# Editing a minibinder against a DUF2004 protein

The target was a DUF2004 domain-containing protein from Bacteroidota.

Target sequence: MEQFELPYFGKVDVDRLTEEQEYMEIDFQGRKVILMWFAEEINETYFQNAKTILDDLDTFDKNNLSLLYQEFDNSEDKTVLEYLEYHLEEMHEKFTKIIGDSSTKSEKTQKLLHALKLKAIAFHDDEIVPDYVLNQEISDQVLGIYINENLEKRIAWES

Starting binder, the first template: MKLLEKIVEVRTYYDEEEGLYVIRFDTKVGPASLRVSELTFRRFMERLEELGFPVITEDKIEEVEDEELAAMIFALLQFAGR

Predicted structure:
């Protein structure tokens, strides 16, 4: 298998990854974002997917947030809503600046929804998984977007 | 050697006053520790069992100031088995 060259990672040989390639912090929009490489077997399709993502993280992030906003209203899969309601119920006082004077549960969860930020991207054998969080210093709970080789996305609350 | 393979021992302690768990890693490159919520701790323990690491529950743990090493190890463990 030939070497692959990716933004941030440089030349990637999955049999000889450096420690810096296994875990790195990058600056994204003035915030630290973590890139983690777990994949041990990749092919050309995986490489092209990873390259497309890494070449334009801003667009990748915007598309992922758009999906999360859409899934918040999904009556058949309430993963995003439940994630936000958990934080409202368990950590309300830690999010008062974001929630402000909102009077309803719906308004409060909507404000939390728009506070989600990209925390990390994990590169696995079968999937690339960006993780979204409310406030990494307050909550260690993440919403993962699992992206398969066909770039199809599904959302899971990591537990 | 992968970073996670450098872990030699994991020790855990529940701090009742704070309502948090303390996790200490002893690794080939040094010790590290951090505090986590109960929800995260339960997921972390499942990861450790899947990876076969021995874990020792303690009544008290000496915490270590190397937050960067602890954060790196924790992130790698949190996401390694997805």
């Amino acid at each position: 298998m030939e070497q692959f060259e990716l933004p941030y990672f440089g030349k990637v040989d999955v049999d000889r990854l450096t420690e810096e390639q296994e875990y790195m912090e990058i600056d994204f929009q003035g915030r630290k974002v973590i890139l983690m490489w777990f994949a041990e077997e990749i092919n050309e399709t995986y490489f092209q997917n990873a390259k497309t993502i890494l070449d334009d993280l801003d667009t990748f992030d915007k598309n992922n947030l758009s999906l999360l906003y859409q899934e918040f209203d999904n009556s058949e899969d309430k993963t995003v809503l439940e994630y936000l309601e958990y934080h409202l119920e368990e950590m309300h006082e830690k999010f008062t600046k974001i929630i402000g004077d909102s009077s309803t549960k719906s308004e409060k969860t909507q404000k939390l929804l728009h506070a989600l930020k990209l925390k990390a991207i994990a590169f696995h054998d079968d999937e690339i998984v960006p993780d979204y969080v409310l406030n990494q210093e307050i909550s260690d709970q993440v919403l993962g977007i699992y992206i398969n080789e066909n770039l199809e996305k599904r959302i899971a609350w990591e537990s | 050697m992968k970073l996670l393979e450098k872990i030699v021992e994991v020790r855990t302690y529940y701090d009742e006053e704070e309502g948090l768990y303390v996790i200490r890693f002893d690794t080939k490159v040094g010790p590290a520790s951090l505090r986590v919520s109960e929800l995260t701790f339960r997921r972390f323990m499942e990861r450790l069992e899947e990876l076969g690491f021995p874990v020792i529950t303690e009544d008290k743990i000496e915490e270590v100031e190397d937050e960067e090493l602890a954060a790196m190890i924790f992130a790698l463990l949190q996401f390694a088995g997805r």

All structures and binding effects were predicted by computer rather than measured.

## Design 1

Introducing K2->N, M72->Y and A80->D left predicted affinity about unchanged. Position 2 had only grazed target E22, while Y72 and D80 lay against target Y23 and F38, as their predecessors had. The template stayed.

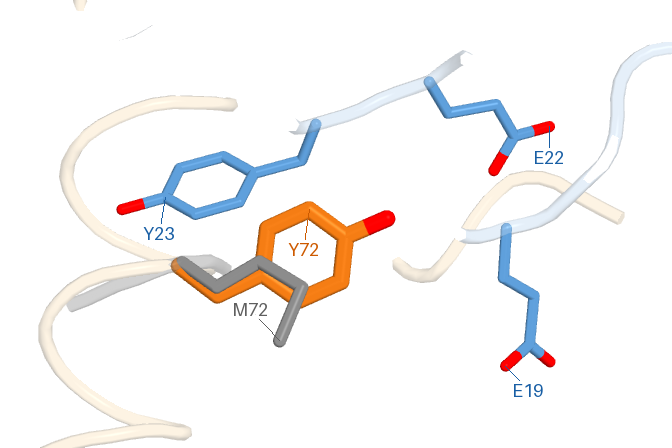
M72->Y near target E19, E22 and Y23, with the old side chain gray, the new one orange and target residues blue. Each close-up shows one of several predicted models, with close polar atoms joined by dashes; the text follows the consensus of the predictions, so the two can differ.

## Design 2

The binder bearing R82->Q was predicted to stick about as well as the template, which was kept. Arginine had formed salt bridges with target D131 and E158, whereas glutamine hydrogen-bonded to target Y146. Those bridges appeared dispensable in this pose.

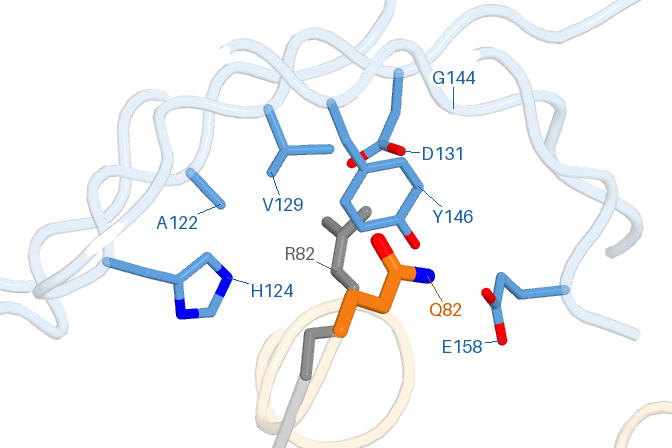
R82->Q near target D131, Y146 and E158.

## Design 3

The computed verdict on M72->N with L76->I was a loss, and both were dropped. N72 added a hydrogen bond to target Y23, but I76 scarcely reached the Y23, M36 and F38 patch that leucine had covered. Poorer nonpolar packing may have outweighed the new bond.

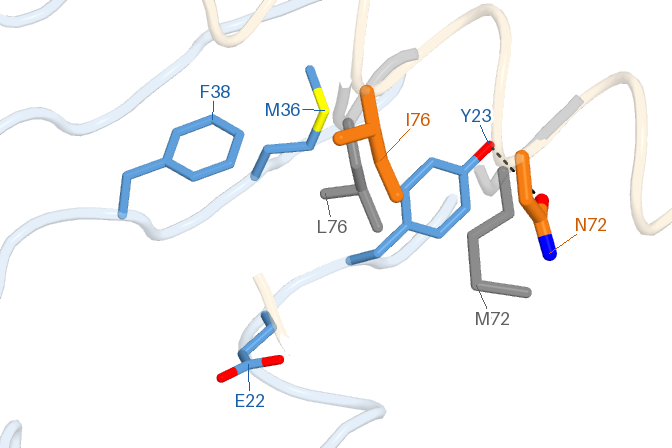
L76->I and M72->N near target Y23, M36 and F38.

## Design 4

With R82->H, the modelled binder performed like the template and did not replace it. Histidine preserved packing with target H124, V129 and Y146 and hydrogen-bonded to Y146. Again, losing the salt bridges had no evident net cost.

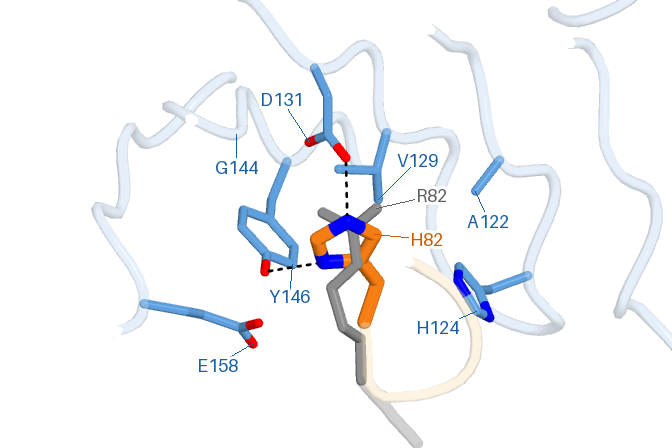
R82->H near target H124, V129 and Y146.

## Design 5

Relative to the template, S37->E, R43->M and F79->I were predicted to disfavor complex formation and were discarded. Serine had hydrogen-bonded to target D140; glutamate bonded to its backbone and to target Y86, but brought like charges together. M43 made little contact, and I79 kept target M36 and F38 while losing H124, D131 and V142. Any of these could have contributed.

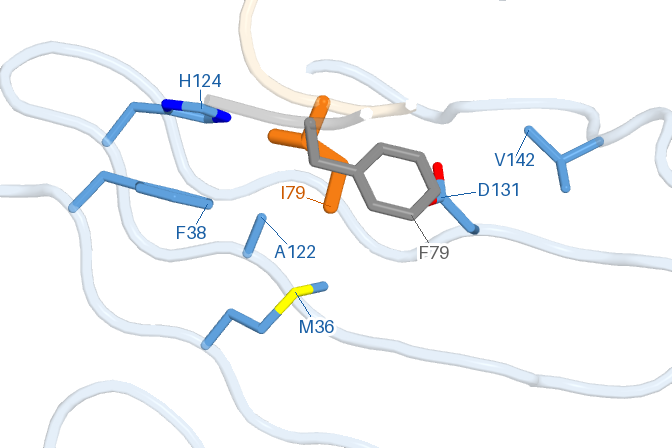
F79->I near target M36, F38 and V142.

## Design 6

The A75->R variant was predicted to bind more avidly and became the template. Alanine had hardly reached the target, whereas arginine lay against target Y23 and I34 and hydrogen-bonded to Y23. This longer reach apparently outweighed the nearby positive charge of target K119 and the loss of several contacts made by binder F79.

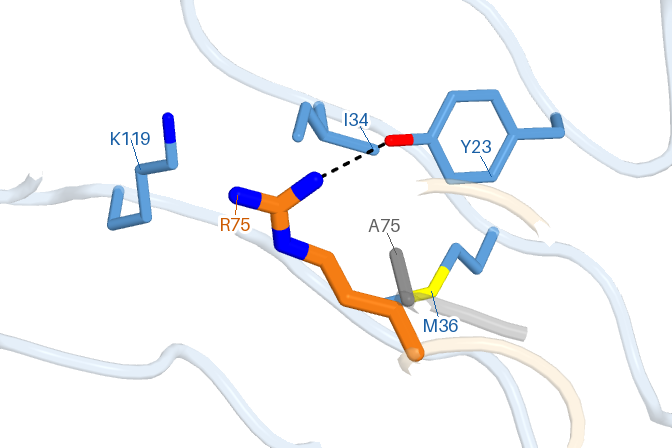
A75->R near target Y23, I34 and K119.

## Design 7

Introducing E68->K and F79->A increased predicted affinity, and both were carried forward. Neither residue at 68 touched the target steadily, although lysine might have suited its acidic surface. A79 still met target M36 and F38 and restored a backbone hydrogen bond to target H124, suggesting that the large ring was unnecessary. The two effects could not be separated.

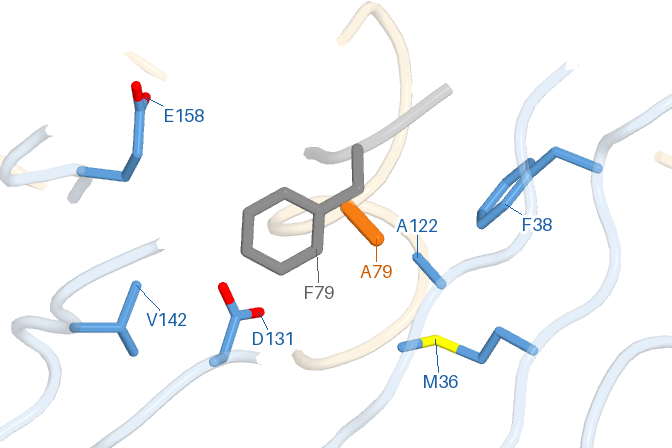
F79->A near target M36 and F38.

## Design 8

The binder bearing L39->P and R75->E was expected to stick as well as the template, which stayed. Proline exchanged leucine's contacts with target Y86 and Q141 for one with S159. E75 still lay against target Y23 and M36, without the like-charge pairing with K119. Packing may have mattered more than charge at 75 in this pose.

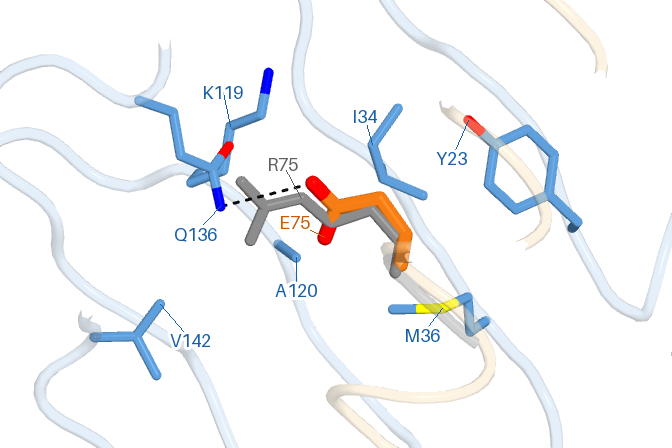
R75->E near target Y23, M36 and K119.

## Design 9

The prediction for K6->R with A79->V was a loss, so neither was kept. The binder shifted, and position 6 lost its salt bridge with target E19. V79 touched target H124 but lacked alanine's backbone hydrogen bond and its contacts with M36 and F38. The branched side chain may have fitted poorly.

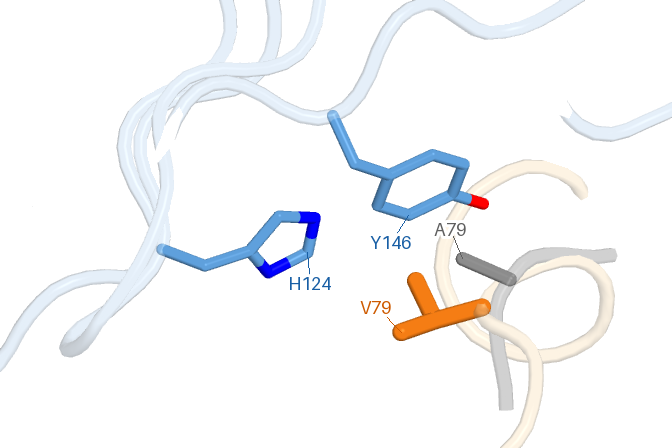
A79->V near target H124 and Y146, with the old binder laid onto the new pose.

## Design 10

With T40->G, R43->Y and R75->D, the binder matched the template in predicted binding and was set aside. Glycine forfeited threonine's hydrogen bonds to target D140 and Q141. Meanwhile, Y43 settled against target E158 and S159, and D75 gained a salt bridge with target K119 and a hydrogen bond to Y23. Gains and losses may have cancelled.

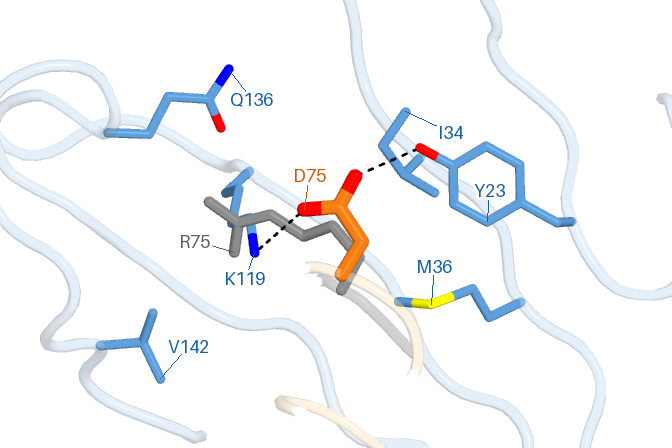
R75->D near target Y23, M36 and K119.

## Design 11

Together, L76->Q and A79->E were predicted to disfavor the complex, and the template stayed. In a shifted pose, Q76 touched target F38 in place of Y23 and M36. E79 left target M36 and F38 and sat near the like-charged E127. Polar side chains seemed ill suited to this largely nonpolar patch.

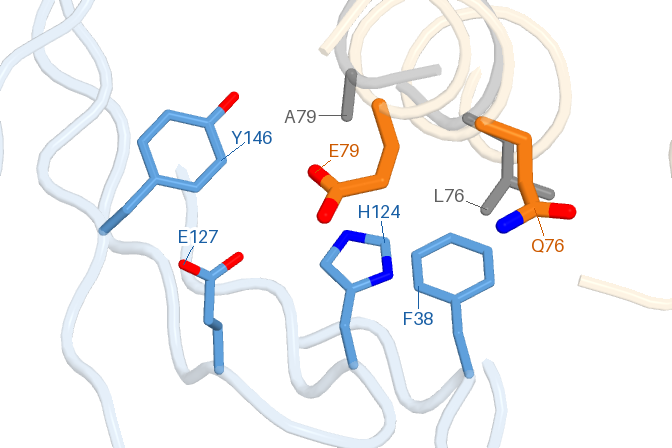
A79->E and L76->Q near target F38, H124 and E127, with the old binder laid onto the new pose.

## Design 12

The variant with R43->V, F44->Q and Q78->R was expected to bind more avidly and became the template. Positions 43 and 44 had only brushed the target; now V43 rested on target S159 and Q44 hydrogen-bonded to its backbone. R78 kept glutamine's bond to the target D140 backbone and added packing with E158, despite lying near positive K119.

The binder also shifted. Its K68 reached target E19 and Y23, while its R75 lay among target M36, F38, A122 and V129, forming salt bridges with D131 and E158 and a hydrogen bond to Y146. This rearrangement may have explained the gain, which could not be assigned to one edit.

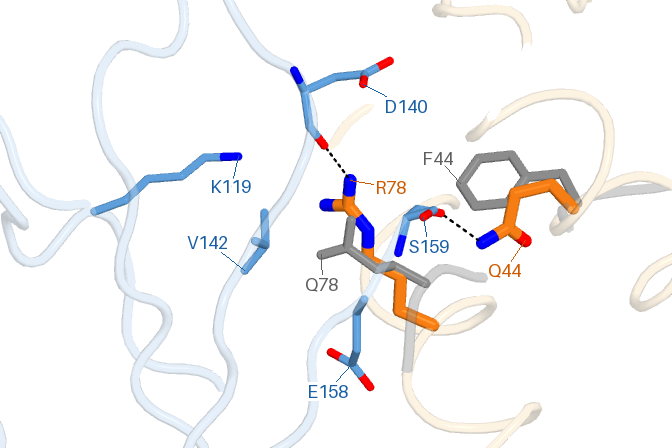
Q78->R and F44->Q near target D140, E158 and S159, with the old binder laid onto the new pose.

## Design 13

Introducing Q44->R, A71->M and R82->S decreased predicted affinity, so none was retained. R44 preserved the bond to target S159, and M71 reached target I34. S82 hydrogen-bonded to target R154 but gave up arginine's salt bridge with E127 and packing with Y146. Arginine may have mattered more in the new pose, though it was not tested alone there.

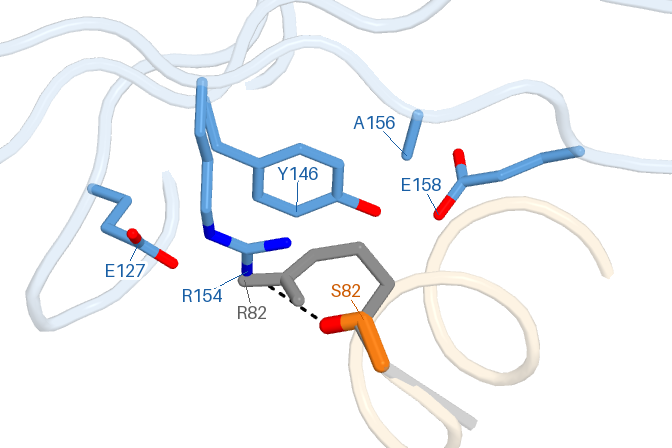
R82->S near target E127, Y146 and R154.

## Design 14

The binder bearing M72->Y alone was predicted to stick far worse than the template, which stayed. Tyrosine kept methionine's contacts with target E22, Y23 and F38, and added M36 and a hydrogen bond to the E22 backbone. However, binder R75 lost packing with target D131, and binder A79 with H124. The rigid ring, tolerated in design 1, may have disturbed the helix's new seating, but the contacts did not explain so large a drop.

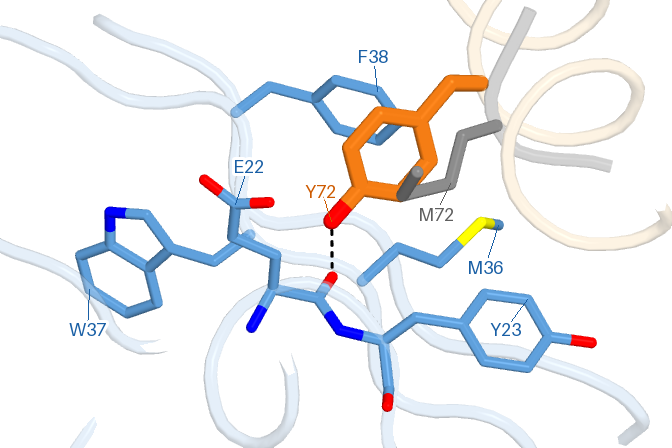
M72->Y near target E22, Y23, M36 and F38.

## Design 15

The computed verdict on K68->F, R75->K and R78->A was a large loss, and all were discarded. F68 lost the hydrogen bond to the target E19 backbone. K75 kept the salt bridges but not the bond to target Y146. A78 surrendered the bond to target D140 and packing with V142, E158 and S159. Retaining the salt bridges was apparently not enough.

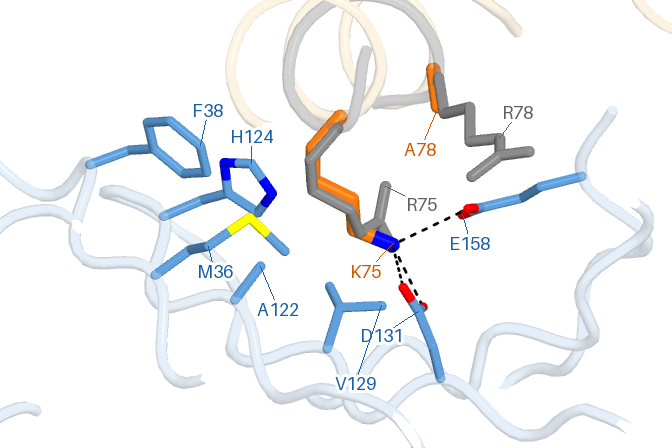
R75->K and R78->A near target V129, D131 and E158.

## Design 16

With V36->K and T40->S, the modelled binder underperformed the template and was dropped. K36 made closer contact with target D140 than valine had. S40, however, traded threonine's hydrogen bonds with target D140 and Q141 for one to the S159 backbone, and binder R78 also lost its bond to D140. Loosening this network was a plausible cause.

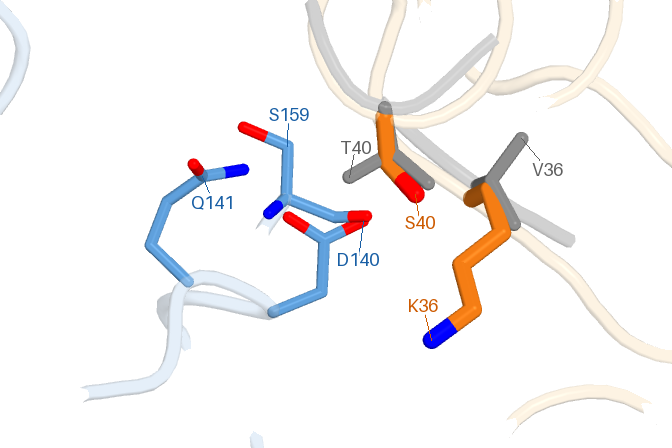
T40->S and V36->K near target D140, Q141 and S159.

## Design 17

Relative to the template, A71->G was predicted to leave complex formation unaffected and was not adopted. Alanine had only skimmed target Y23 and M36, so removing its methyl group probably sacrificed little.

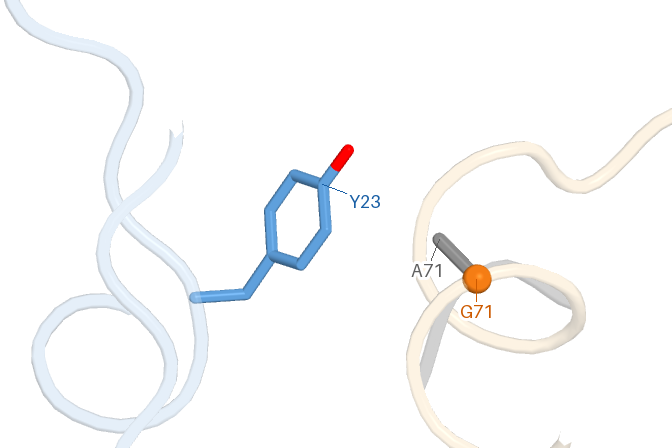
A71->G near target Y23.

## The final binder

Design 12 was the best overall, carrying R43->V, F44->Q, E68->K, A75->R, Q78->R and F79->A. It was predicted to bind far better than the starting binder, with a confidently modelled interface.

Final sequence: MKLLEKIVEVRTYYDEEEGLYVIRFDTKVGPASLRVSELTFRVQMERLEELGFPVITEDKIEEVEDEKLAAMIFRLLRAAGR

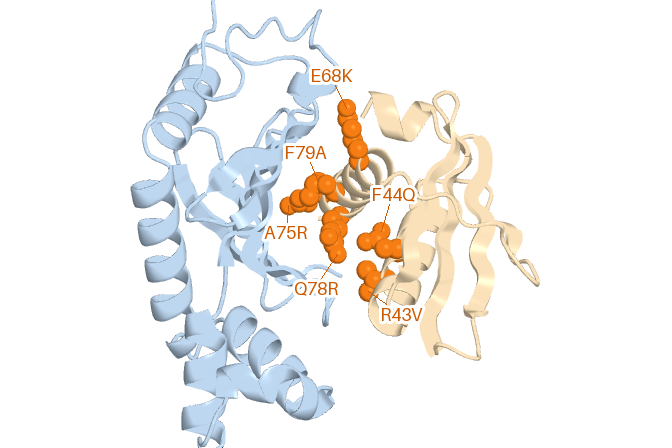
The final complex, with the target pale blue, the binder pale orange and side chains differing from the start as orange spheres.

## What the predictions favored

The binder's third helix carried much of the interface. The predictions favored nonpolar M72 and L76 over the target's Y23 and F38 region, and a small alanine at 79 beside target H124. Arginine at binder 75 offered both packing and charge pairing with target D131 and E158, although acidic residues had been tolerated in an earlier pose. Binder K68, R78 and R82 added polar contacts with target E19, D140 and E127, respectively.

Around the second helix, binder S37 and T40 supplied hydroxyl groups to the target's D140 and Q141 region, beside the packing of L39, while V43 and Q44 engaged target S159. Most of these preferences were inferred from combined edits.

The clearest thing to avoid was tyrosine at 72 in the final pose. The predictions also argued, less directly, against enlarging A79, replacing L76, shortening R78 or placing an acid at 37 beside target D140. Because the pose moved, an edit tolerated on one template could be costly on another.